# Mutating a minibinder against a bacterial capsular biosynthesis protein

Target, possibly a single domain of the protein: MLKILVACHRPYRLPHKEPYLPIEVGAQKRADLHLGGVRDSEGVNISQKNPNYCELTALYWARHNLPETATAVGLTHYRRYFGIKKTSDPLKDIFSLSDWTEFLKESPVILPPKRNYFIETVESQYVHAHHRQDIETLRAVLSEKHSEYLPAFEKLMSGKKTHILNMFVMRRDLFNQYCDWLFDVLFEVEKRLDISSYSVNDARVFGFLSERLLDVWLNTNNISYIEKPVVLTEKINWIKKGSSFILRKLGIKR

Starting binder, 63 residues: SPPPLNEYEQAIFYEFLAKDPIGLAKYNKAVSLVRSGAPKSEIDAAFKDLFGGKEMQAVLEKQ

Predicted structure:
């Protein structure tokens, strides 16, 4: 049986049909928010780490609390789903259980399309947006404790293409292996990295780092995948967000 | 202050700049105005022309 987690932290219109499983993330700190479903604060969890780990708290919860009858697991977010834009209602455009059954016959892993930054390396883009010490600490952890992953990491970081969004669907055995490796890496980075001076946004560091680690894991372990399109549930204010991005890239404080 | 483009939005934008010569020219104009310290009104107009122009809007309609 397939379970696709839908990470959510506020009231929102959510899919309640198979294979979609809404999960309230950061629920330990939001006692008054109840979405009528699963909360990441139940069972074995890291819900208290949500300000730093973001949707990864749903991932950790699923690794430790989903029954063995869940033979494939996915992660998505209330603002973005796998699907093909066809209508004015994004929730009518998301892939059905029958679609997912066919995709999983084709491949053990389904990802969004790989994105190309064209004019920046993956490392350059990260450092312009966040803190270089995040990457250097991650590099040290990989070098010292997971050295077989370092070649794929350096190749990714010097390249211009990566998968993003922390979105995927995987067979259960691969999901378990990825989660166990990912959290072993990220918990070690957390022990070494001092984020006490970080802004609220930059303190989401482990969520950001995980977006770079999925490709590293897949490539090092020679795991094949297919790509499927994404639909967004909200429009983007491109003038406002785009101008902010350009000004910050040029070093202009707003 | 407004949040900047996230990584997904950045990728859409960079692809646009790589594939649309008119979009790239609008981007280069906006960057030049910012770097030269042009009046805020001129910079804002350049951003509106870049992100609100028909070239960018056509890309966004395909998303």
């Amino acid at each position: 049986m397939l379970k696709i987690l839908v990470a959510c932290h506020r009231p929102y219109r959510l899919p309640h049909k198979e294979p979609y499983l809404p999960i309230e993330v950061g629920a330990q700190k939001r006692a008054d928010l109840h979405l009528g479903g699963v909360r990441d604060s139940e069972g074995v969890n890291i819900s208290q780490k949500n300000p730093n780990y973001c949707e990864l708290t749903a991932l950790y919860w699923a690794r430790h609390n989903l029954p063995e009858t869940a033979t494939a697991v996915g992660l998505t977010h209330y603002r973005r789903y796998f699907g093909i834009k066809k209508t004015s209602d994004p929730l009518k455009d998301i892939f059905s259980l029958s679609d997912w059954t066919e995709f999983l016959k084709e491949s053990p892993v389904i990802l969004p399309p790989k994105r190309n930054y064209f004019i920046e390396t993956v490392e350059s883009q990260y450092v312009h947006a966040h803190h270089r010490q995040d990457i250097e600490t991650l590099r040290a952890v990989l070098s010292e404790k997971h050295s077989e992953y370092l070649p794929a990491f350096e190749k990714l970081m010097s390249g211009k293409k990566t998968h993003i969004l922390n979105m995927f669907v995987m067979r259960r055995d691969l999901f378990n292996q990825y989660c166990d490796w990912l959290f072993d890496v990220l918990f070690e980075v957390e022990k070494r990295l001092d984020i006490s001076s970080y802004s609220v946004n930059d303190a989401r560091v482990f969520g950001f780092l995980s977006e770079r680690l999925l490709d590293v894991w897949l490539n090092t372990n020679n795991i094949s995948y297919i790509e499927k399109p994404v639909v967004l549930t909200e429009k983007i204010n491109w003038i406002k967000k785009g101008s902010s991005f350009i000004l910050r890239k040029l070093g202009i404080k707003r | 202050s407004p949040p900047p483009l996230n990584e997904y939005e950045q990728a859409i934008f960079y692809e646009f700049l790589a594939k649309d010569p008119i979009g790239l020219a609008k981007y280069n104009k906006a960057v030049s105005l910012v770097r030269s310290g042009a009046p805020k009104s001129e910079i804002d107009a350049a951003f509106k022309d870049l992100f609100g122009g028909k070239e960018m809007q056509a890309v966004l309609e395909k998303q």

The site combines a hydrophobic helical face of the target, including W238, F245 and I246, with a loop around R115 to E120 and a polar patch formed by Q125, E211 and R212. The binder's first helix spans these regions, while its other helices gather around the hydrophobic face.

All structures and binding effects here are computed, not measured. Each round mutates the incumbent, meaning the best design so far.

## Round 1: Q10Y, V34L, Q63W

Q10Y, V34L and Q63W together rank far worse than the start. The variant has no reliable pose. Q10 originally hydrogen-bonds to target Q125, a link that a bulkier tyrosine may not keep.

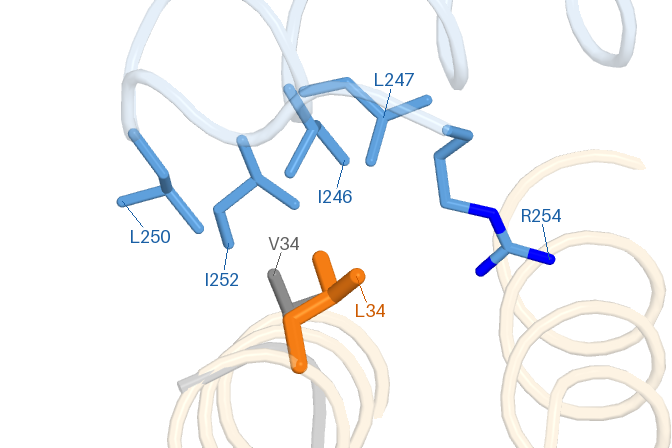
V34L near target L247, L250 and I252, with the old side chain gray, the new one orange and target residues blue. In every panel, a dashed line is a polar contact in that particular model; the text goes by what most predictions agree on, which may be fewer bonds.

## Round 2: N6V, V34L, M56Y

Combining N6V, V34L and M56Y is predicted to destabilize the complex greatly. Placement is again uncertain. V34 normally rests against target L247, L250 and I252; V34L is common to both setbacks, though neither isolates it.

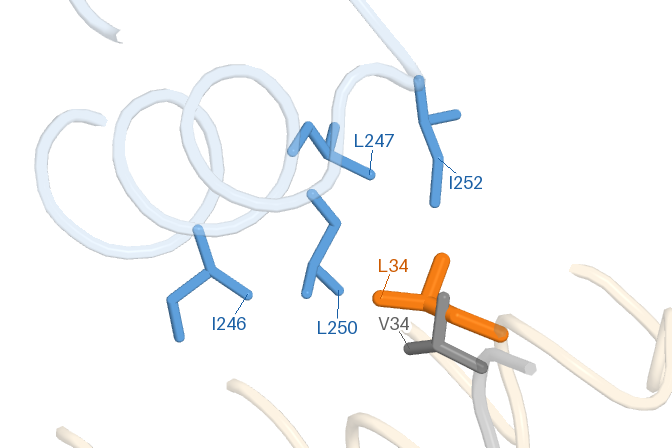
V34L beside target I246, L247, L250 and I252.

## Round 3: M56F

M56F scores about level with the incumbent and is not kept. Both side chains lie against target W238, suggesting that either hydrophobic shape serves here.

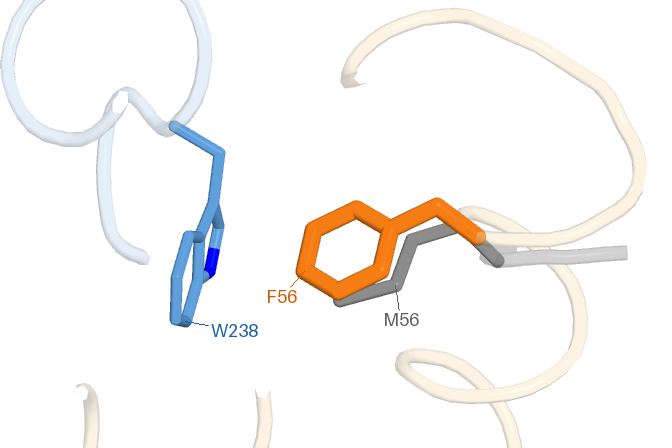
M56F with target W238.

## Round 4: Y14L, K48I, F51M

Y14L, K48I and F51M come out far behind in the prediction. No dependable pose emerges. Losing two rings may matter: Y14 lies against target Y117, I119 and F245, while F51 covers target W238, I239, G242 and I246.

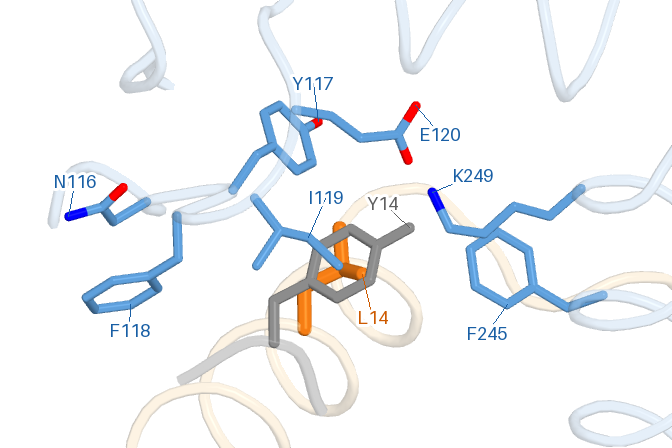
Y14L among target Y117, I119, E120 and F245.

## Round 5: I12A, F13I, F51Y

I12A, F13I and F51Y are expected to reduce affinity sharply. The binder cannot be placed with confidence. All three original residues meet the target's hydrophobic face, which smaller side chains and an added hydroxyl plausibly suit less well.

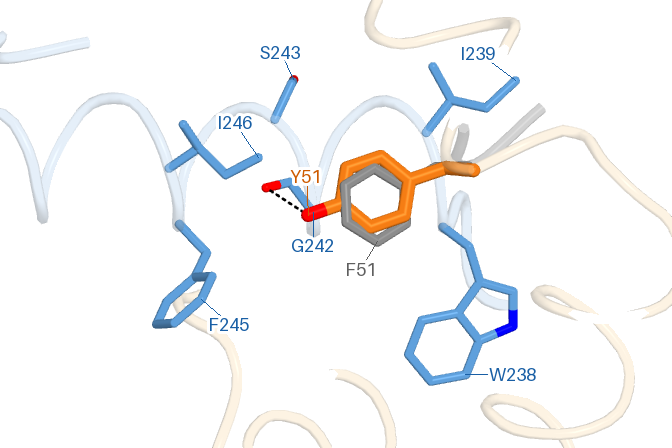
F51Y near target W238, I239, G242 and I246.

## Round 6: N6L, R35L, F47V

With N6L, R35L and F47V, the design ranks worse. Both leucines gain packing, but V47 loses the phenylalanine's reach to target I246 and L247. The pose also shifts, blurring the cause.

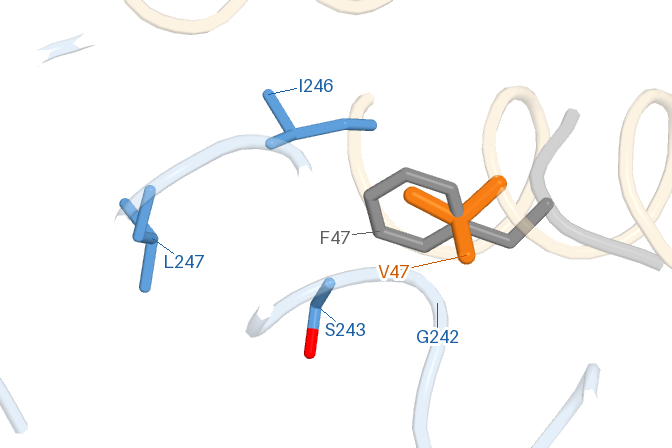
F47V beside target G242, S243, I246 and L247.

## Round 7: L5F, Y14F, F47M

L5F, Y14F and F47M leave the ranking essentially unchanged, so the start remains the incumbent. F14 keeps its packing but loses the hydrogen bond to target E120. The ring may matter more than the hydroxyl, unless the other mutations compensate.

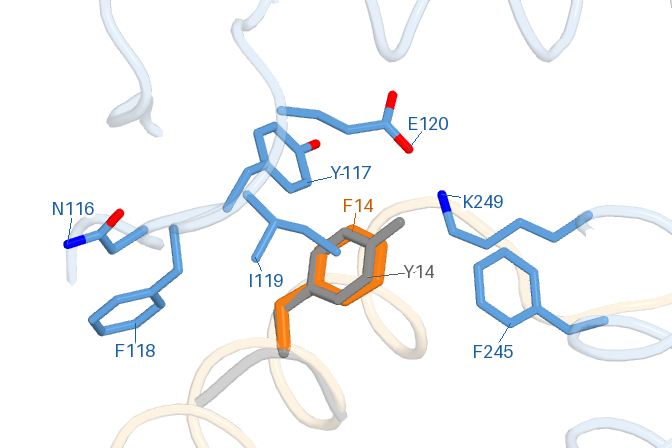
Y14F among target Y117, I119, E120 and F245.

## Round 8: P3H, Y27W, V31F

The P3H, Y27W and V31F variant scores below the incumbent. W27 and F31 still meet target I246 and L250 respectively, and H3 stays peripheral. Binder F13 loses target I246, perhaps because the added bulk disturbs nearby packing.

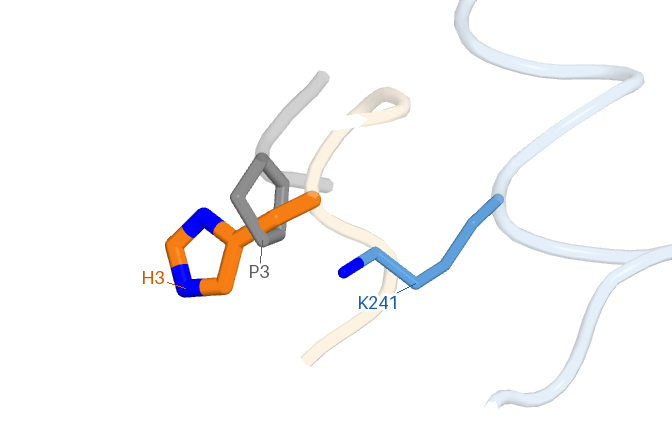
P3H near target K241.

## Round 9: L5M, E9R, V34R

L5M, E9R and V34R are predicted to destabilize the complex severely. Without a trustworthy pose, charge is only a suspect: E9R reverses the salt-bridge partner of target K241, and V34R puts a charge at a hydrophobic contact.

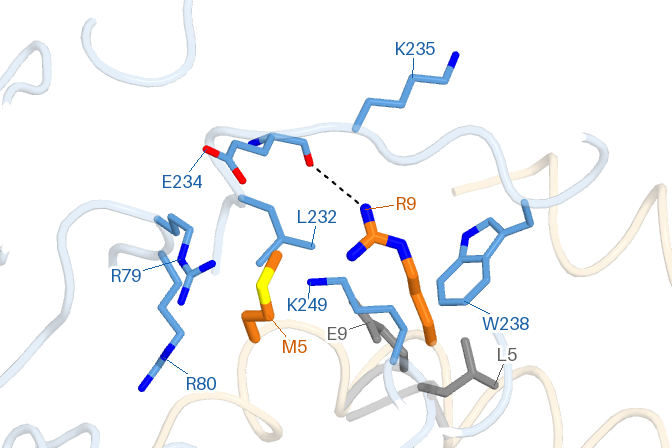
E9R and L5M with target R79, R80, E234 and W238.

## Round 10: L5F, E7D, E9H

L5F, E7D and E9H come out ahead in the prediction and are carried forward. The shorter D7 keeps the salt bridge to target R212, adding a hydrogen bond to target Q125 and packing with I164. F5 reaches target I236, while H9 gives up the salt bridge to target K241. Individual contributions are unresolved.

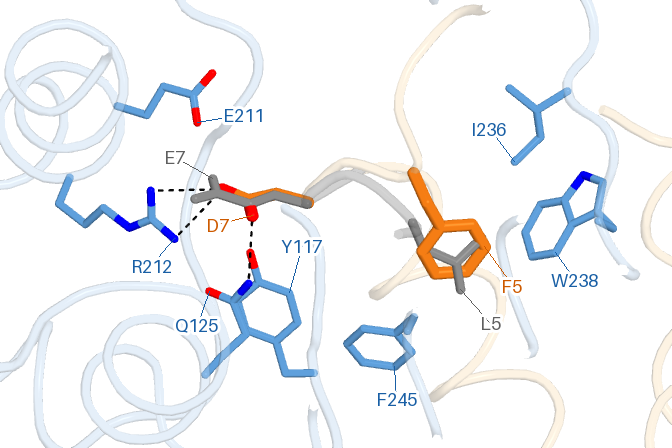
L5F and E7D with target Q125, R212, I236 and W238.

## Round 11: P4S

P4S alone ranks far worse than the new incumbent. Proline only grazes target R79 and I236, and serine only grazes target K241, so the contacts do not explain the drop.

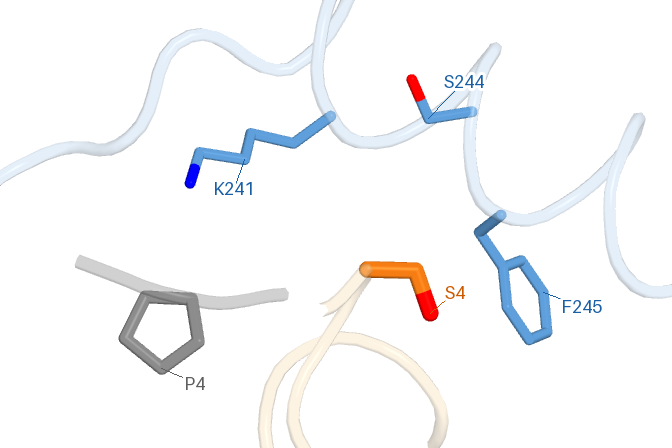
P4S near target K241, S244 and F245, with the old binder overlaid on the new pose.

## Round 12: P4V, F5Y, Y14H

P4V, F5Y and Y14H are expected to reduce affinity substantially. Position 5 loses its steady hold on the target's hydrophobic face, and H14 no longer reaches target F245 or hydrogen-bonds to E120. More polar rings may fit these spots poorly.

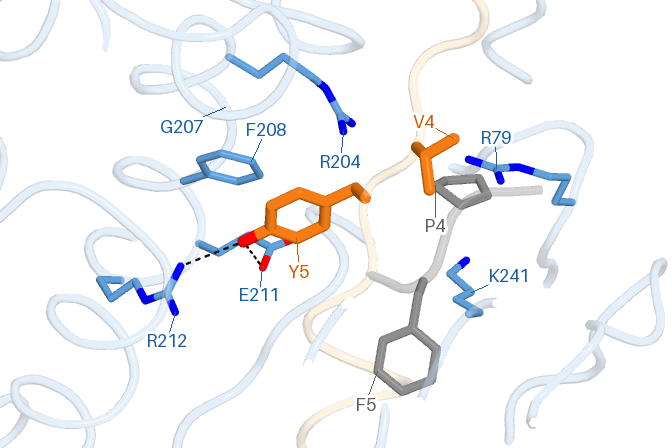
F5Y and P4V near target R204, F208 and K241, with the old binder overlaid on the new pose.

## Round 13: Y8F, R35K, F47Q

Together, Y8F, R35K and F47Q score far below the incumbent. F8 retains its packing and K35 stays marginal. Q47 hydrogen-bonds to target S243 but abandons target I246 and L247, making lost hydrophobic contact a likely cause.

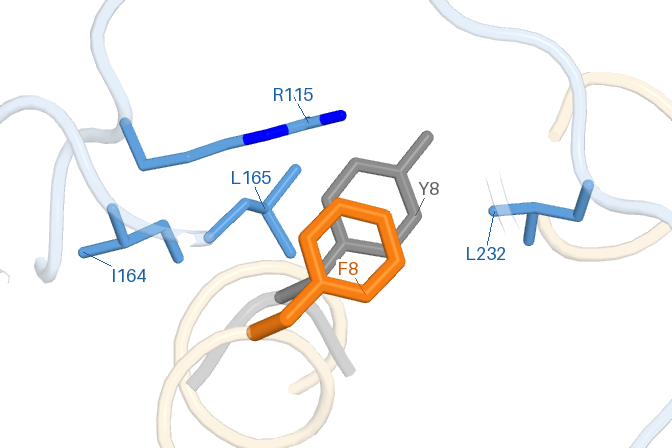
Y8F among target R115, I164, L165 and L232.

## Round 14: D7K, Y14V, E15I

D7K, Y14V and E15I fall far behind in the prediction. The pose is uncertain, but the mutations remove the acids paired with target R212 and R115, along with the ring at position 14. Any of these could contribute.

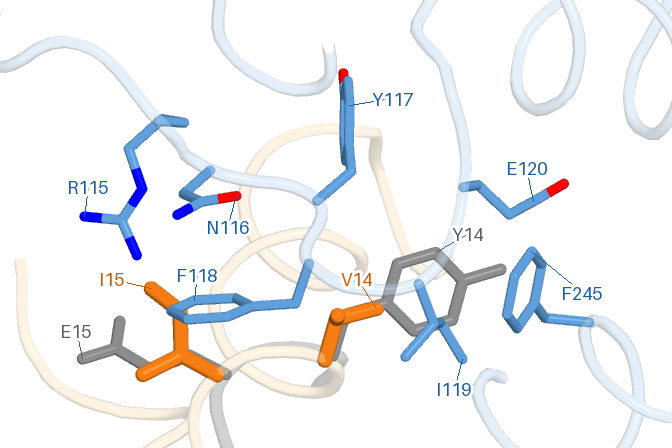
Y14V and E15I near target R115, F118 and E120, with the variant overlaid on the earlier pose.

## Round 15: E15D

E15D is predicted to destabilize the complex. The salt bridge to target R115 and packing with F118 give way to a backbone hydrogen bond with target N116. Charge is unchanged, so glutamate's extra reach appears to matter.

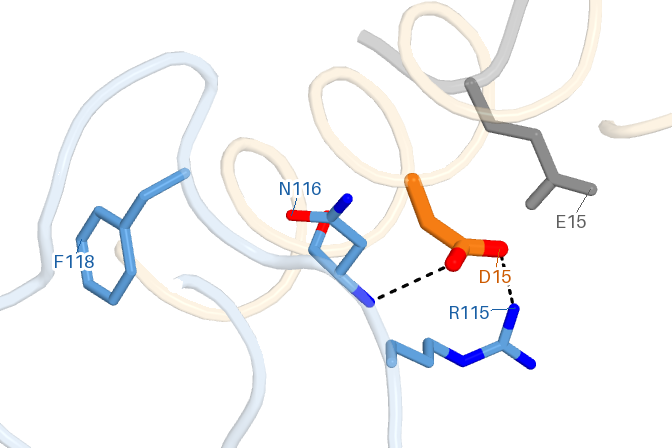
E15D with target R115, N116 and F118.

## Round 16: F5L

Reverting with F5L is expected to enhance affinity, and the variant becomes the incumbent. Leucine loses target I236 but still covers W238, K241, G242 and F245. Binder D7 gains a backbone hydrogen bond to target Y117, and binder F13 meets target W238, suggesting that the smaller residue lets the first helix settle better.

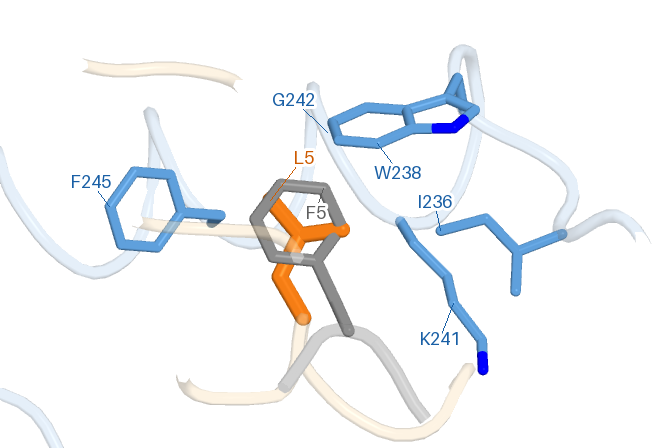
F5L among target I236, W238, K241, G242 and F245.

## Round 17: P4S, H9E, K40D

P4S, H9E and K40D score above the incumbent, and all are kept. E9 restores the salt bridge to target K241, and S4 lies against target R248. K40D replaces a likely repulsion from target R254 with a salt bridge, and binder D44 forms another. Charge pairing plausibly drives the gain, although P4S, costly alone earlier, may behave differently in this background.

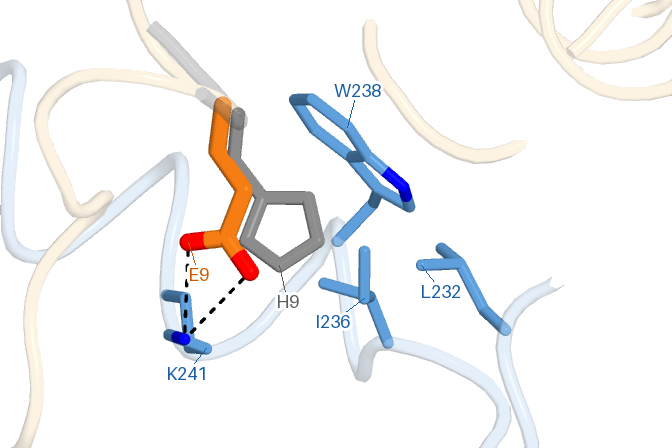
H9E beside target L232, I236, W238 and K241.

## Round 18: D7L, F13Y, K48N

The design carrying D7L, F13Y and K48N ranks far worse. Its pose is unresolved. Leucine cannot reproduce D7's side-chain bonds to target Q125, H130 and R212, and F13Y adds polarity beside target F245; either could be responsible.

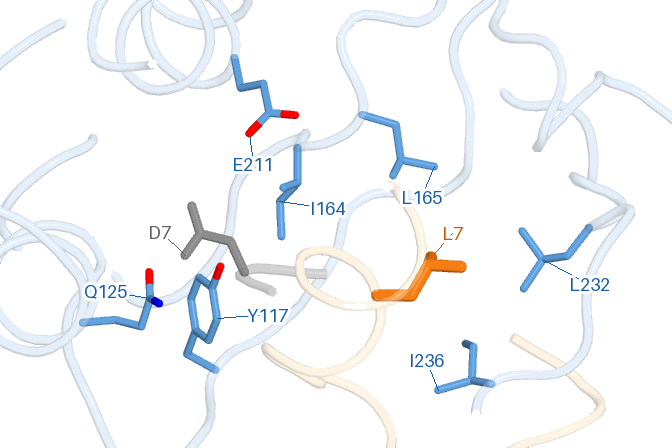
D7L near target Y117, Q125 and E211, with the variant overlaid on the earlier pose.

## The final design

The best design comes from round 17: SPPSLNDYEQAIFYEFLAKDPIGLAKYNKAVSLVRSGAPDSEIDAAFKDLFGGKEMQAVLEKQ

It differs from the start by P4S, E7D and K40D, ranks far better, and has a confidently predicted interface.

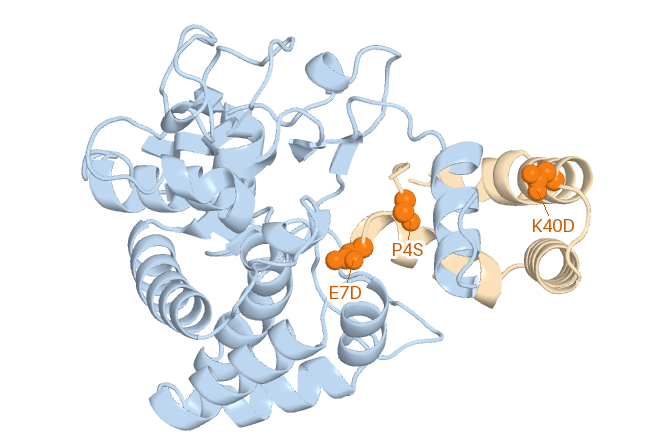
The final complex, with the target pale blue, the binder pale orange and side chains that differ from the start as orange spheres.

## What this target wants

The predictions favor nonpolar cover for the target helix from W238 to L250, supplied by binder L5, I12, F13, V34, F47 and F51. Leucine beats phenylalanine at position 5 in the one direct comparison, while position 56 accepts methionine or phenylalanine. Position 14 appears to want tyrosine or phenylalanine against target Y117, I119 and F245.

Around that core, they favor acids facing the target's basic residues: binder D7 with R212, E9 with K241, E15 with R115, and D40 and D44 with R254. Length seems to count, with glutamate preferred at 15 and, less certainly, aspartate at 7.

Designs fare worse when they lose the acid at 7, make core contacts more polar, or add bulk at 27, 31 and 34. Those cautions come from combined mutations, so each remains an inference.